A binder for this site on VapC, a bacterial endonuclease that cleaves initiator tRNA, had to cover a largely helical surface where leucines, valines and methionines lay beside glutamates and lysines. The chemical problem was to bury the nonpolar side chains without stranding the charged ones away from water or a partner. Structure-based predictions, rather than experiments, provided every structure and binding effect described here.

Target sequence: MDTNPFIRYLTNDVPEQAERVENLLKKAKKGEIKLITNELIIVEIVWVLESVYDMDKNQIYNLLQAMFNTRNLEISNKVILQEASEIYKEKNIDFVDAYTVSYMKAKGFKTLCSFDKKHMRRIDWIELVEP

Starting binder, a 79-residue minibinder: SRRERLRRRLRRRLFTFMAVVLLFALWFGDEDEEEEGSLRGLVRRQADDDTEESEFRAAVEVAEEQADKAVDRVMRRLQ

The predicted pose of the binder on its target:
Amino acid sequence: MDTNPFIRYLTNDVPEQAERVENLLKKAKKGEIKLITNELIIVEIVWVLESVYDMDKNQIYNLLQAMFNTRNLEISNKVILQEASEIYKEKNIDFVDAYTVSYMKAKGFKTLCSFDKKHMRRIDWIELVEP
Amino acid sequence: SRRERLRRRLRRRLFTFMAVVLLFALWFGDEDEEEEGSLRGLVRRQADDDTEESEFRAAVEVAEEQADKAVDRVMRRLQ
């Protein structure tokens, strides 16, 4: 008598998790809860979408705009992240580097120590130095 | 096998991540934007109709497809 635990694993557990997520998002949309996140989580989301799912920068940019425009989603360093998303889309550099230069601009730092001369030279407000 | 267990755990994590992303795009994305290439559009094209149940089912189906592709990509890199 064959039991197929594979079907039970894939169908029962996975749909229930997605239903829980949808309910959480509906509460957030209604204003019943506030979702809070930070720049480290945003950077990880972008990296996974790009490196693991091979999504293009325009898809990721549009998702980021939706996140920034969500009233009940509070994001640490949101203004810096918003500028980073524009740099990421326009300058063809990865999101970590885009955040770094956006952060530097916001804090008034002009000198960057980096090995990535090719990509970072595209940023006109930084002075590149090698470590 | 150890490889099959790794694949199954990875698929579960990747599915959950993508389901969150797609459900977020569905509920918080701009409804008036051109849907070509967008995550919201990807879900909407999969839905049978515009009911919440149909759109939720579509988001789950897309998340499963994306997770399967991503798992395959990751597993190939580990060889």

The binder's first helix made most of the contacts, supported by its second and third. Each candidate was built on the best design so far, the current lead, and compared with it.

The first candidate was T16F + W27Y + D30P. In the first helix, Thr16 had hydrogen-bonded to target Gln17, while Trp27 had hydrogen-bonded to target Glu22 and the backbone of Lys29 and rested against Lys26. Asp30, in a loop, had no lasting contact. The result was a predicted gain, and all three replacements were carried forward. Phe16 traded the hydrogen bond for packing against target Val14, Gln17 and Val21, Tyr27 kept the tryptophan's interactions, and Pro30 stayed clear. Binder Met18 lost target Met55, and binder Phe24 lost target Leu25. Extra nonpolar burial by Phe16 plausibly helped, though its share was not isolated.

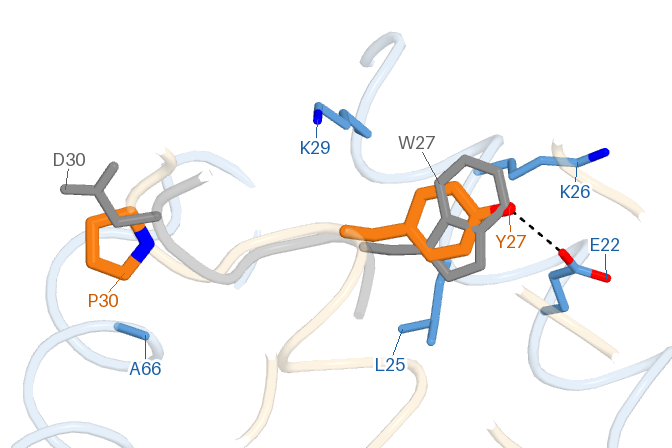
W27Y and D30P near target Glu22, Lys26 and Lys29, with old side chains gray, new ones orange and target residues blue. Each close-up shows one of several predicted models, with close polar atoms joined by dashes; the text goes by what most predictions agree on, which may be fewer bonds.

F24V + E33D changed first-helix Phe24, which had lain against target Leu63, Ala66, Met67 and Leu73, and loop residue Glu33, which had no steady partner. A predicted loss followed. Val24 reached only target Leu25, and Asp33 remained unengaged. Valine was probably too short to fill the nonpolar patch that the ring had covered.

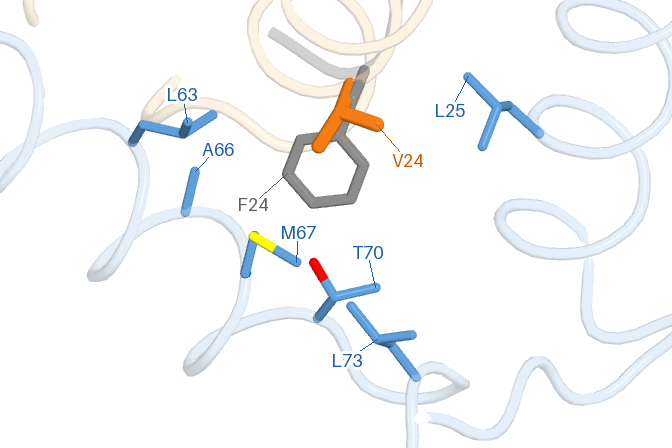
F24V beside target Leu25, Leu63, Ala66, Met67 and Leu73.

In L23R + Y27K + L39Q, Leu23 had touched target Ala18 and Glu22, Tyr27 had engaged target Glu22, Lys26 and Lys29, and second-helix Leu39 had packed against target Met55. The predicted loss was large, and no reliable binding arrangement emerged. Stripping three hydrophobic surfaces may have cost more than any attraction to target Glu22 could repay.

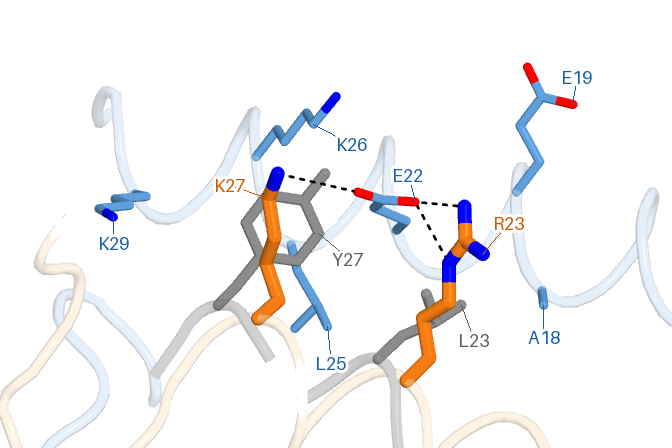
Y27K and L23R near target Ala18, Glu22, Lys26 and Lys29.

F15Y + Q66D altered Phe15, which had rested on target Val14, and third-helix Gln66, which had rested on target Tyr53. This candidate gave a predicted loss. Tyr15 kept its partner, and Asp66 touched target Val52 as well as Tyr53. A carboxylate beside these uncharged residues may have paid for shedding water, but the contacts alone did not explain the result.

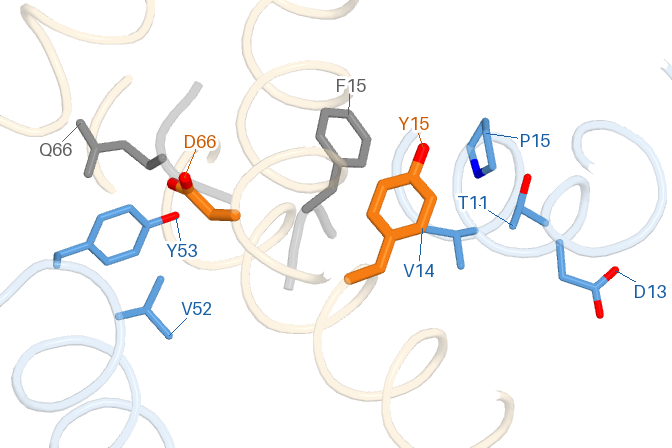
F15Y and Q66D with target Val14, Val52 and Tyr53.

F28W + Q66M paired Gln66, the neighbor of target Tyr53, with Phe28, which had covered target Leu25, Ala28, Lys29 and Thr70 from the end of the first helix. The pair produced a predicted loss. Both new side chains kept the old partners, and binder Phe15 added target Pro15, leaving no evident cause.

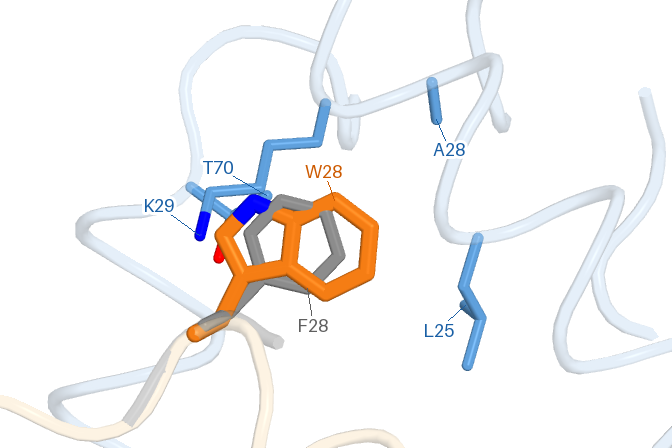
F28W against target Leu25, Ala28, Lys29 and Thr70.

R8Q + M18V + F24V involved three first-helix residues. Arg8 had no persistent contact, Met18 had packed against target Tyr53, and Phe24 had occupied the patch around target Leu63 and Met67. A large predicted loss resulted, with no dependable model of the complex. Valine is short and a poor helix former, so two of them might have weakened both packing and helix.

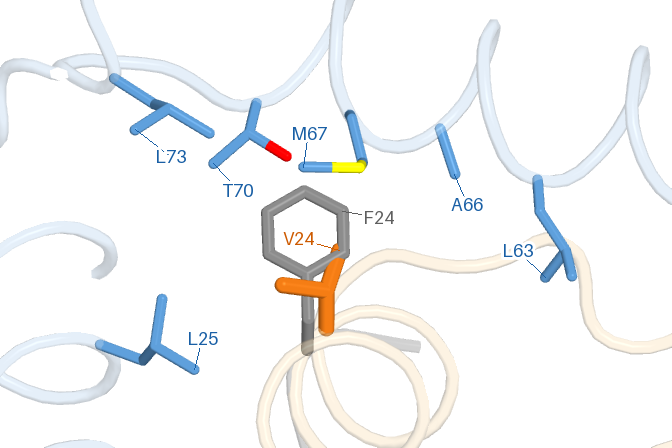
F24V with target Leu63, Ala66, Met67 and Leu73.

L14Q + F24Q again changed Phe24 on its patch, along with first-helix Leu14, which had packed against target Val52 and Tyr53 and made a backbone hydrogen bond with the latter. Here the predicted loss was large, and the binder could not be placed with confidence. Polar amides were probably poor substitutes at two nonpolar contacts.

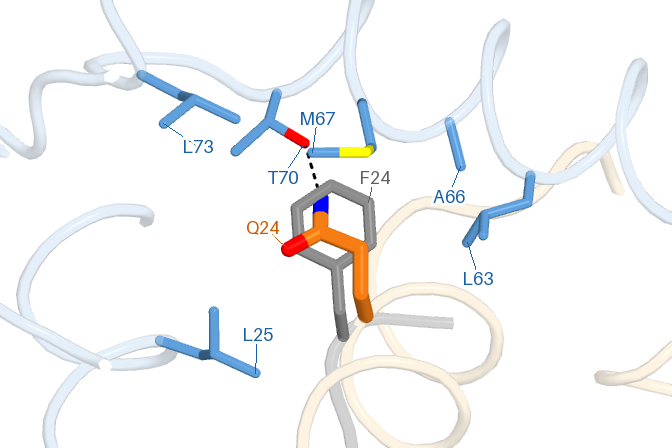
F24Q among target Leu25, Leu63, Met67 and Leu73.

R5Q + F28Y replaced Arg5, which had no stable contact, and Phe28, which had spanned target Leu25, Ala28, Lys29 and Thr70. The outcome was a predicted loss. Gln5 stayed clear, while Tyr28 hydrogen-bonded to the backbone of target Leu25 and Lys29 but no longer packed against Ala28. A buried hydroxyl gives up bonds to water, so its new ones may have brought no net benefit.

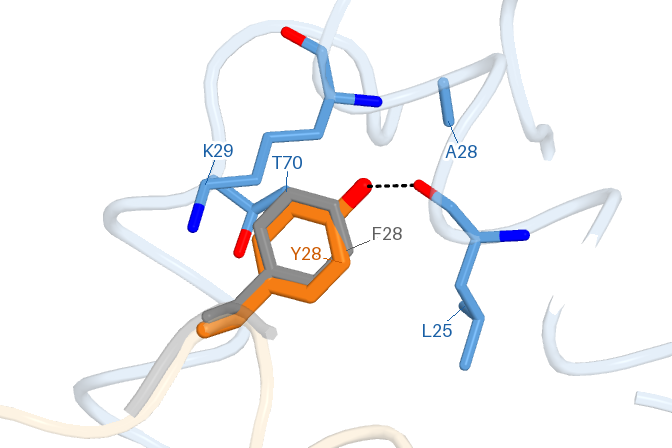
F28Y near target Leu25, Ala28, Lys29 and Thr70.

F17Y + G37A + F56R reached across the binder. First-helix Phe17 had nestled among target Ile45, Val48, Leu49 and Tyr53, loop residue Gly37 had made a backbone hydrogen bond with target Gln59, and third-helix Phe56 had covered target Ala18, Glu19 and Glu22. The combination brought a large predicted loss. The binder shifted, Tyr17 met target Phe6 instead, and neither Ala37 nor Arg56 held a contact. The nonpolar pocket may have disfavored a hydroxyl, although either other replacement could have caused the move.

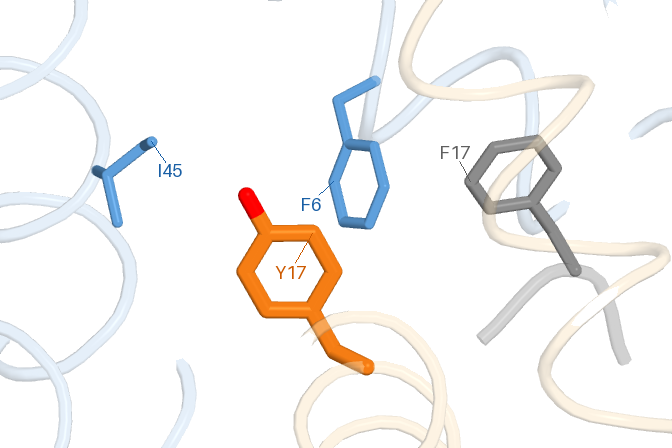
F17Y with target Phe6 and Ile45, the earlier binder superimposed on the new pose.

F16S + F24M exchanged two rings, Phe16 over target Val14, Gln17 and Val21, and Phe24 over target Leu63, Ala66, Met67 and Leu73. This led to a predicted loss. Ser16 only grazed target Val14 and Gln17, Met24 reached just Leu25 and Met67, and binder Phe28 slipped from target Ala28 and Lys29 toward Ala66. Neither substitute appeared to supply a ring's broad face.

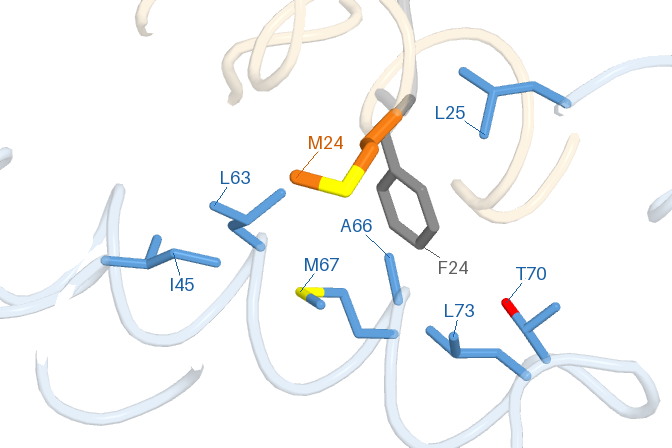
F24M beside target Leu25, Leu63, Met67 and Leu73.

Q66M + K69R lay in the third helix, where Gln66 had touched target Tyr53 and Lys69 had no regular partner. The candidate delivered a predicted gain and became the current lead. Met66 packed against target Tyr53, Arg69 stayed free, and binder Arg12 formed a salt bridge with target Asp13. Methionine suits an aromatic neighbor, but Q66M had also accompanied F28W in a predicted loss. Either Trp28 had masked a benefit or Arg69 mattered indirectly.

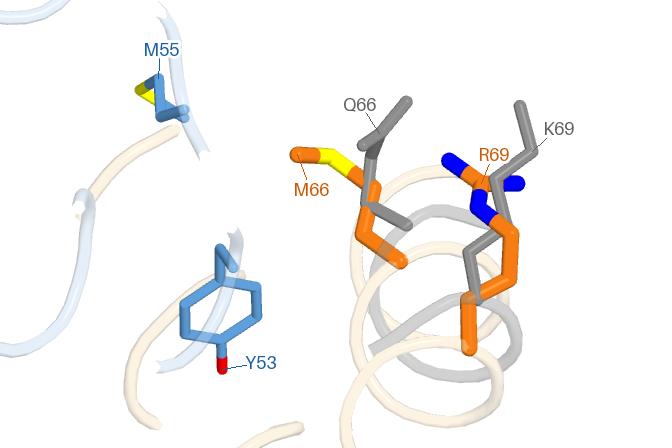
Q66M and K69R near target Tyr53 and Met55.

In L14I + L23I + A67Y, Leu14 had contacted target Val52 and Tyr53, Leu23 had touched target Ala18, and third-helix Ala67 had just brushed target Tyr53. The predicted loss was large. Ile14 kept the leucine's contacts, Ile23 added target Glu22, and Tyr67 reached target Ile7 and Tyr53. However, binder Phe17 lost target Leu49 and Tyr53, and binder Phe24 lost target Leu73. Added bulk or branching may have unseated these rings.

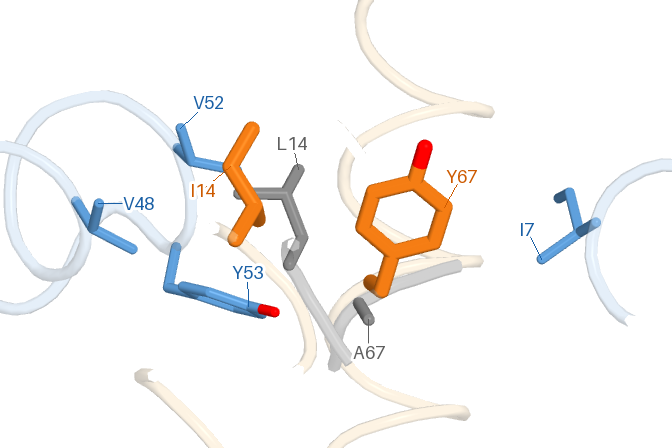
L14I and A67Y with target Ile7, Val52 and Tyr53.

L14I + F24Y changed Leu14, against target Val52 and Tyr53, and Phe24, against the patch around target Met67. It gave a large predicted loss and no trustworthy binding geometry. A hydroxyl on a nonpolar patch was one possible cause, and isoleucine's branching near the helix backbone was another.

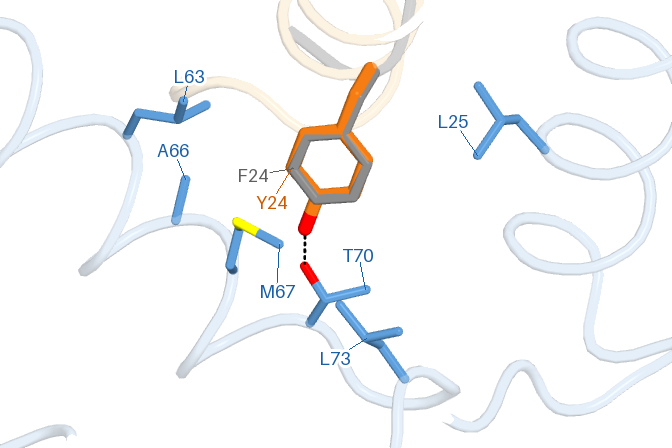
F24Y facing target Leu63, Ala66, Met67 and Leu73.

R8L + M18Y + F56L replaced Arg8, which in the current lead touched target Leu10, Met18, beside target Tyr53, and Phe56, over target Ala18, Glu19 and Glu22. A large predicted loss came with an uncertain placement of the binder. Crowding at position 18 or reduced coverage at 56 could have contributed, but there were no reliable contacts to decide.

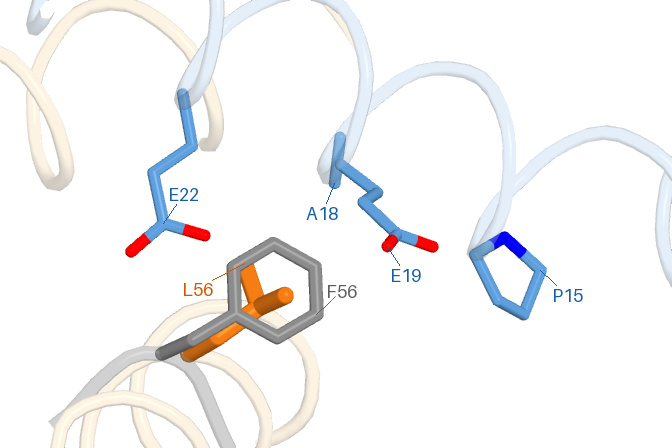
F56L near target Pro15, Ala18, Glu19 and Glu22.

L14M + F28Y revisited Leu14, on target Val52 and Tyr53, and Phe28, on target Leu25, Ala28, Lys29 and Thr70. Together they caused a large predicted loss. Met14 preserved the leucine's contacts, and Tyr28 again gained backbone hydrogen bonds while leaving target Ala28. Binder Arg12 lost its salt bridge to target Asp13, and binder Met66 left target Tyr53, suggesting that the changed shapes disturbed the wider fit.

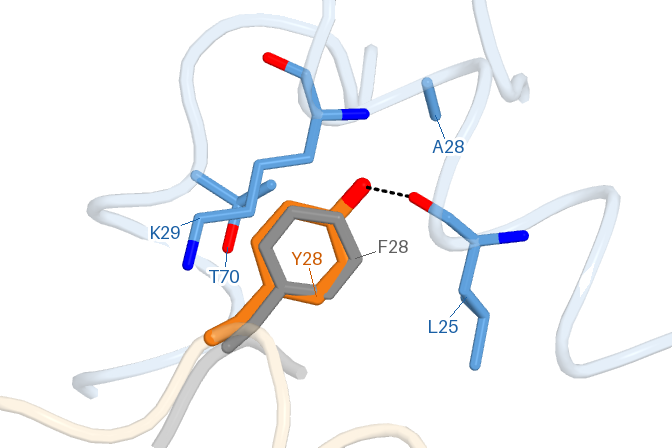
F28Y with target Leu25, Ala28, Lys29 and Thr70.

G29Y + E55R altered Gly29, which had skimmed target Ala66 from the loop after the first helix, and third-helix Glu55, which had no consistent contact. A predicted gain made this candidate the current lead. Tyr29 packed against target Leu63 and Ala66 and hydrogen-bonded to the Leu63 backbone. Arg55 found no partner, and binder Arg40 no longer sat near the like charge of target Lys29. The tyrosine probably filled vacant space while satisfying its hydroxyl, though the charge reversal could also have helped.

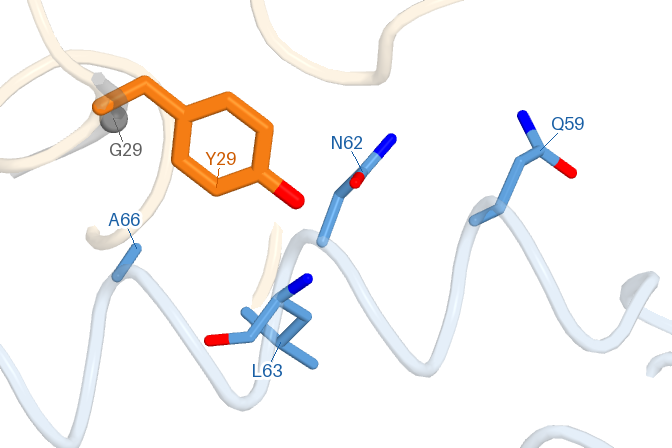
G29Y near target Gln59, Asn62, Leu63 and Ala66.

L14F + Y29A exchanged that tyrosine, on target Leu63 and Ala66, and Leu14, on target Val52 and Tyr53. The predicted loss was large. Ala29 scarcely reached target Ala66, Phe14 retained the leucine's partners, and binder Met66 lost target Tyr53. Removing the tyrosine's packing and hydrogen bond probably hurt, and the bulkier Phe14 may have added to the cost.

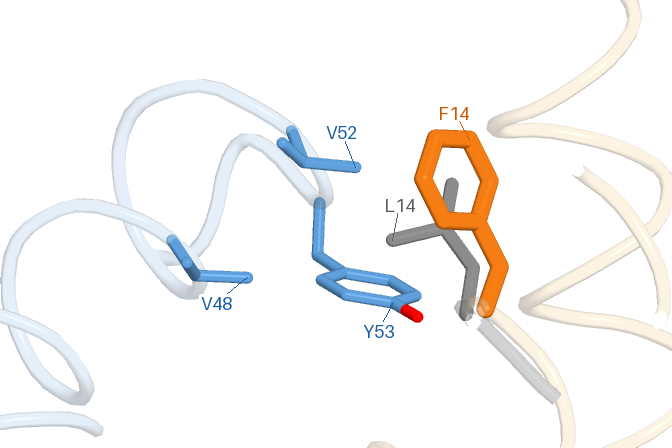
L14F beside target Val48, Val52 and Tyr53.

R12V + E52R changed first-helix Arg12, which had packed against target Val14, and third-helix Glu52, which had formed a salt bridge with target Lys26 while lying near Glu22. Predicted binding was essentially unchanged, so the current lead stood. Val12 and binder Phe16 made little or no contact with target Val14. Arg52 formed salt bridges with target Glu19 and Glu22 but approached Lys26. Either charge thus met both attraction and repulsion, which may have evened out.

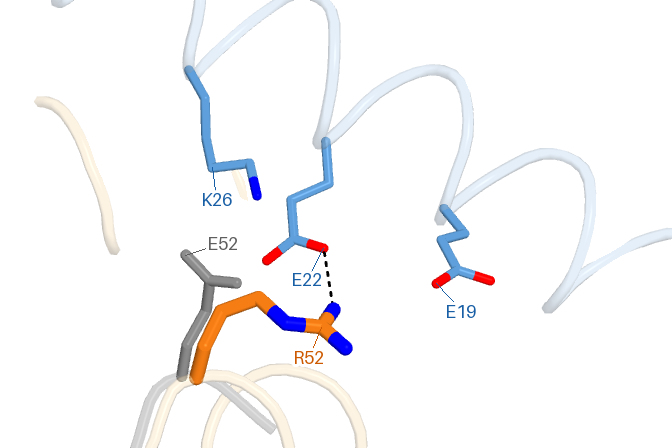
E52R among target Glu19, Glu22 and Lys26.

The best design overall carried T16F + W27Y + G29Y + D30P + E55R + Q66M + K69R. It showed a large predicted gain over the start, with a confidently modelled interface.

Final binder: SRRERLRRRLRRRLFFFMAVVLLFALYFYPEDEEEEGSLRGLVRRQADDDTEESRFRAAVEVAEEMADRAVDRVMRRLQ

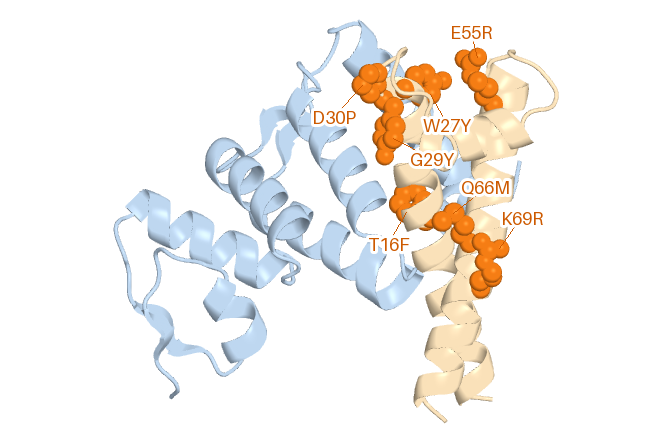
The final complex, with the target pale blue, the binder pale orange and side chains that differ from the start as orange spheres.

The predictions favored a first helix that presented well-fitted nonpolar side chains, though no replacement was tested alone. Binder Phe17 occupied the pocket at target Ile45, Val48, Leu49 and Tyr53, Phe24 covered target Leu63, Ala66, Met67 and Leu73, and Phe28 lay on target Leu25 and Ala28. Leucine was preferred at binder position 14, against target Val52 and Tyr53. Around this core, the favored design placed Phe16 over target Val14 and Val21, Met18 and Met66 against target Tyr53, and Phe56 across target Ala18, Glu19 and Glu22. Tyrosine suited binder positions 27 and 29, where it could both pack and hydrogen-bond, while position 52 appeared to tolerate either charge.

The predictions argued against shrinking the core rings, adding hydroxyls at binder positions 17, 24 or 28, and putting polar groups on the nonpolar contacts. Even hydrophobic substitutes for Leu14 appeared only in candidates with large predicted losses. What they favored was keeping the core's shape and extending coverage at its edges.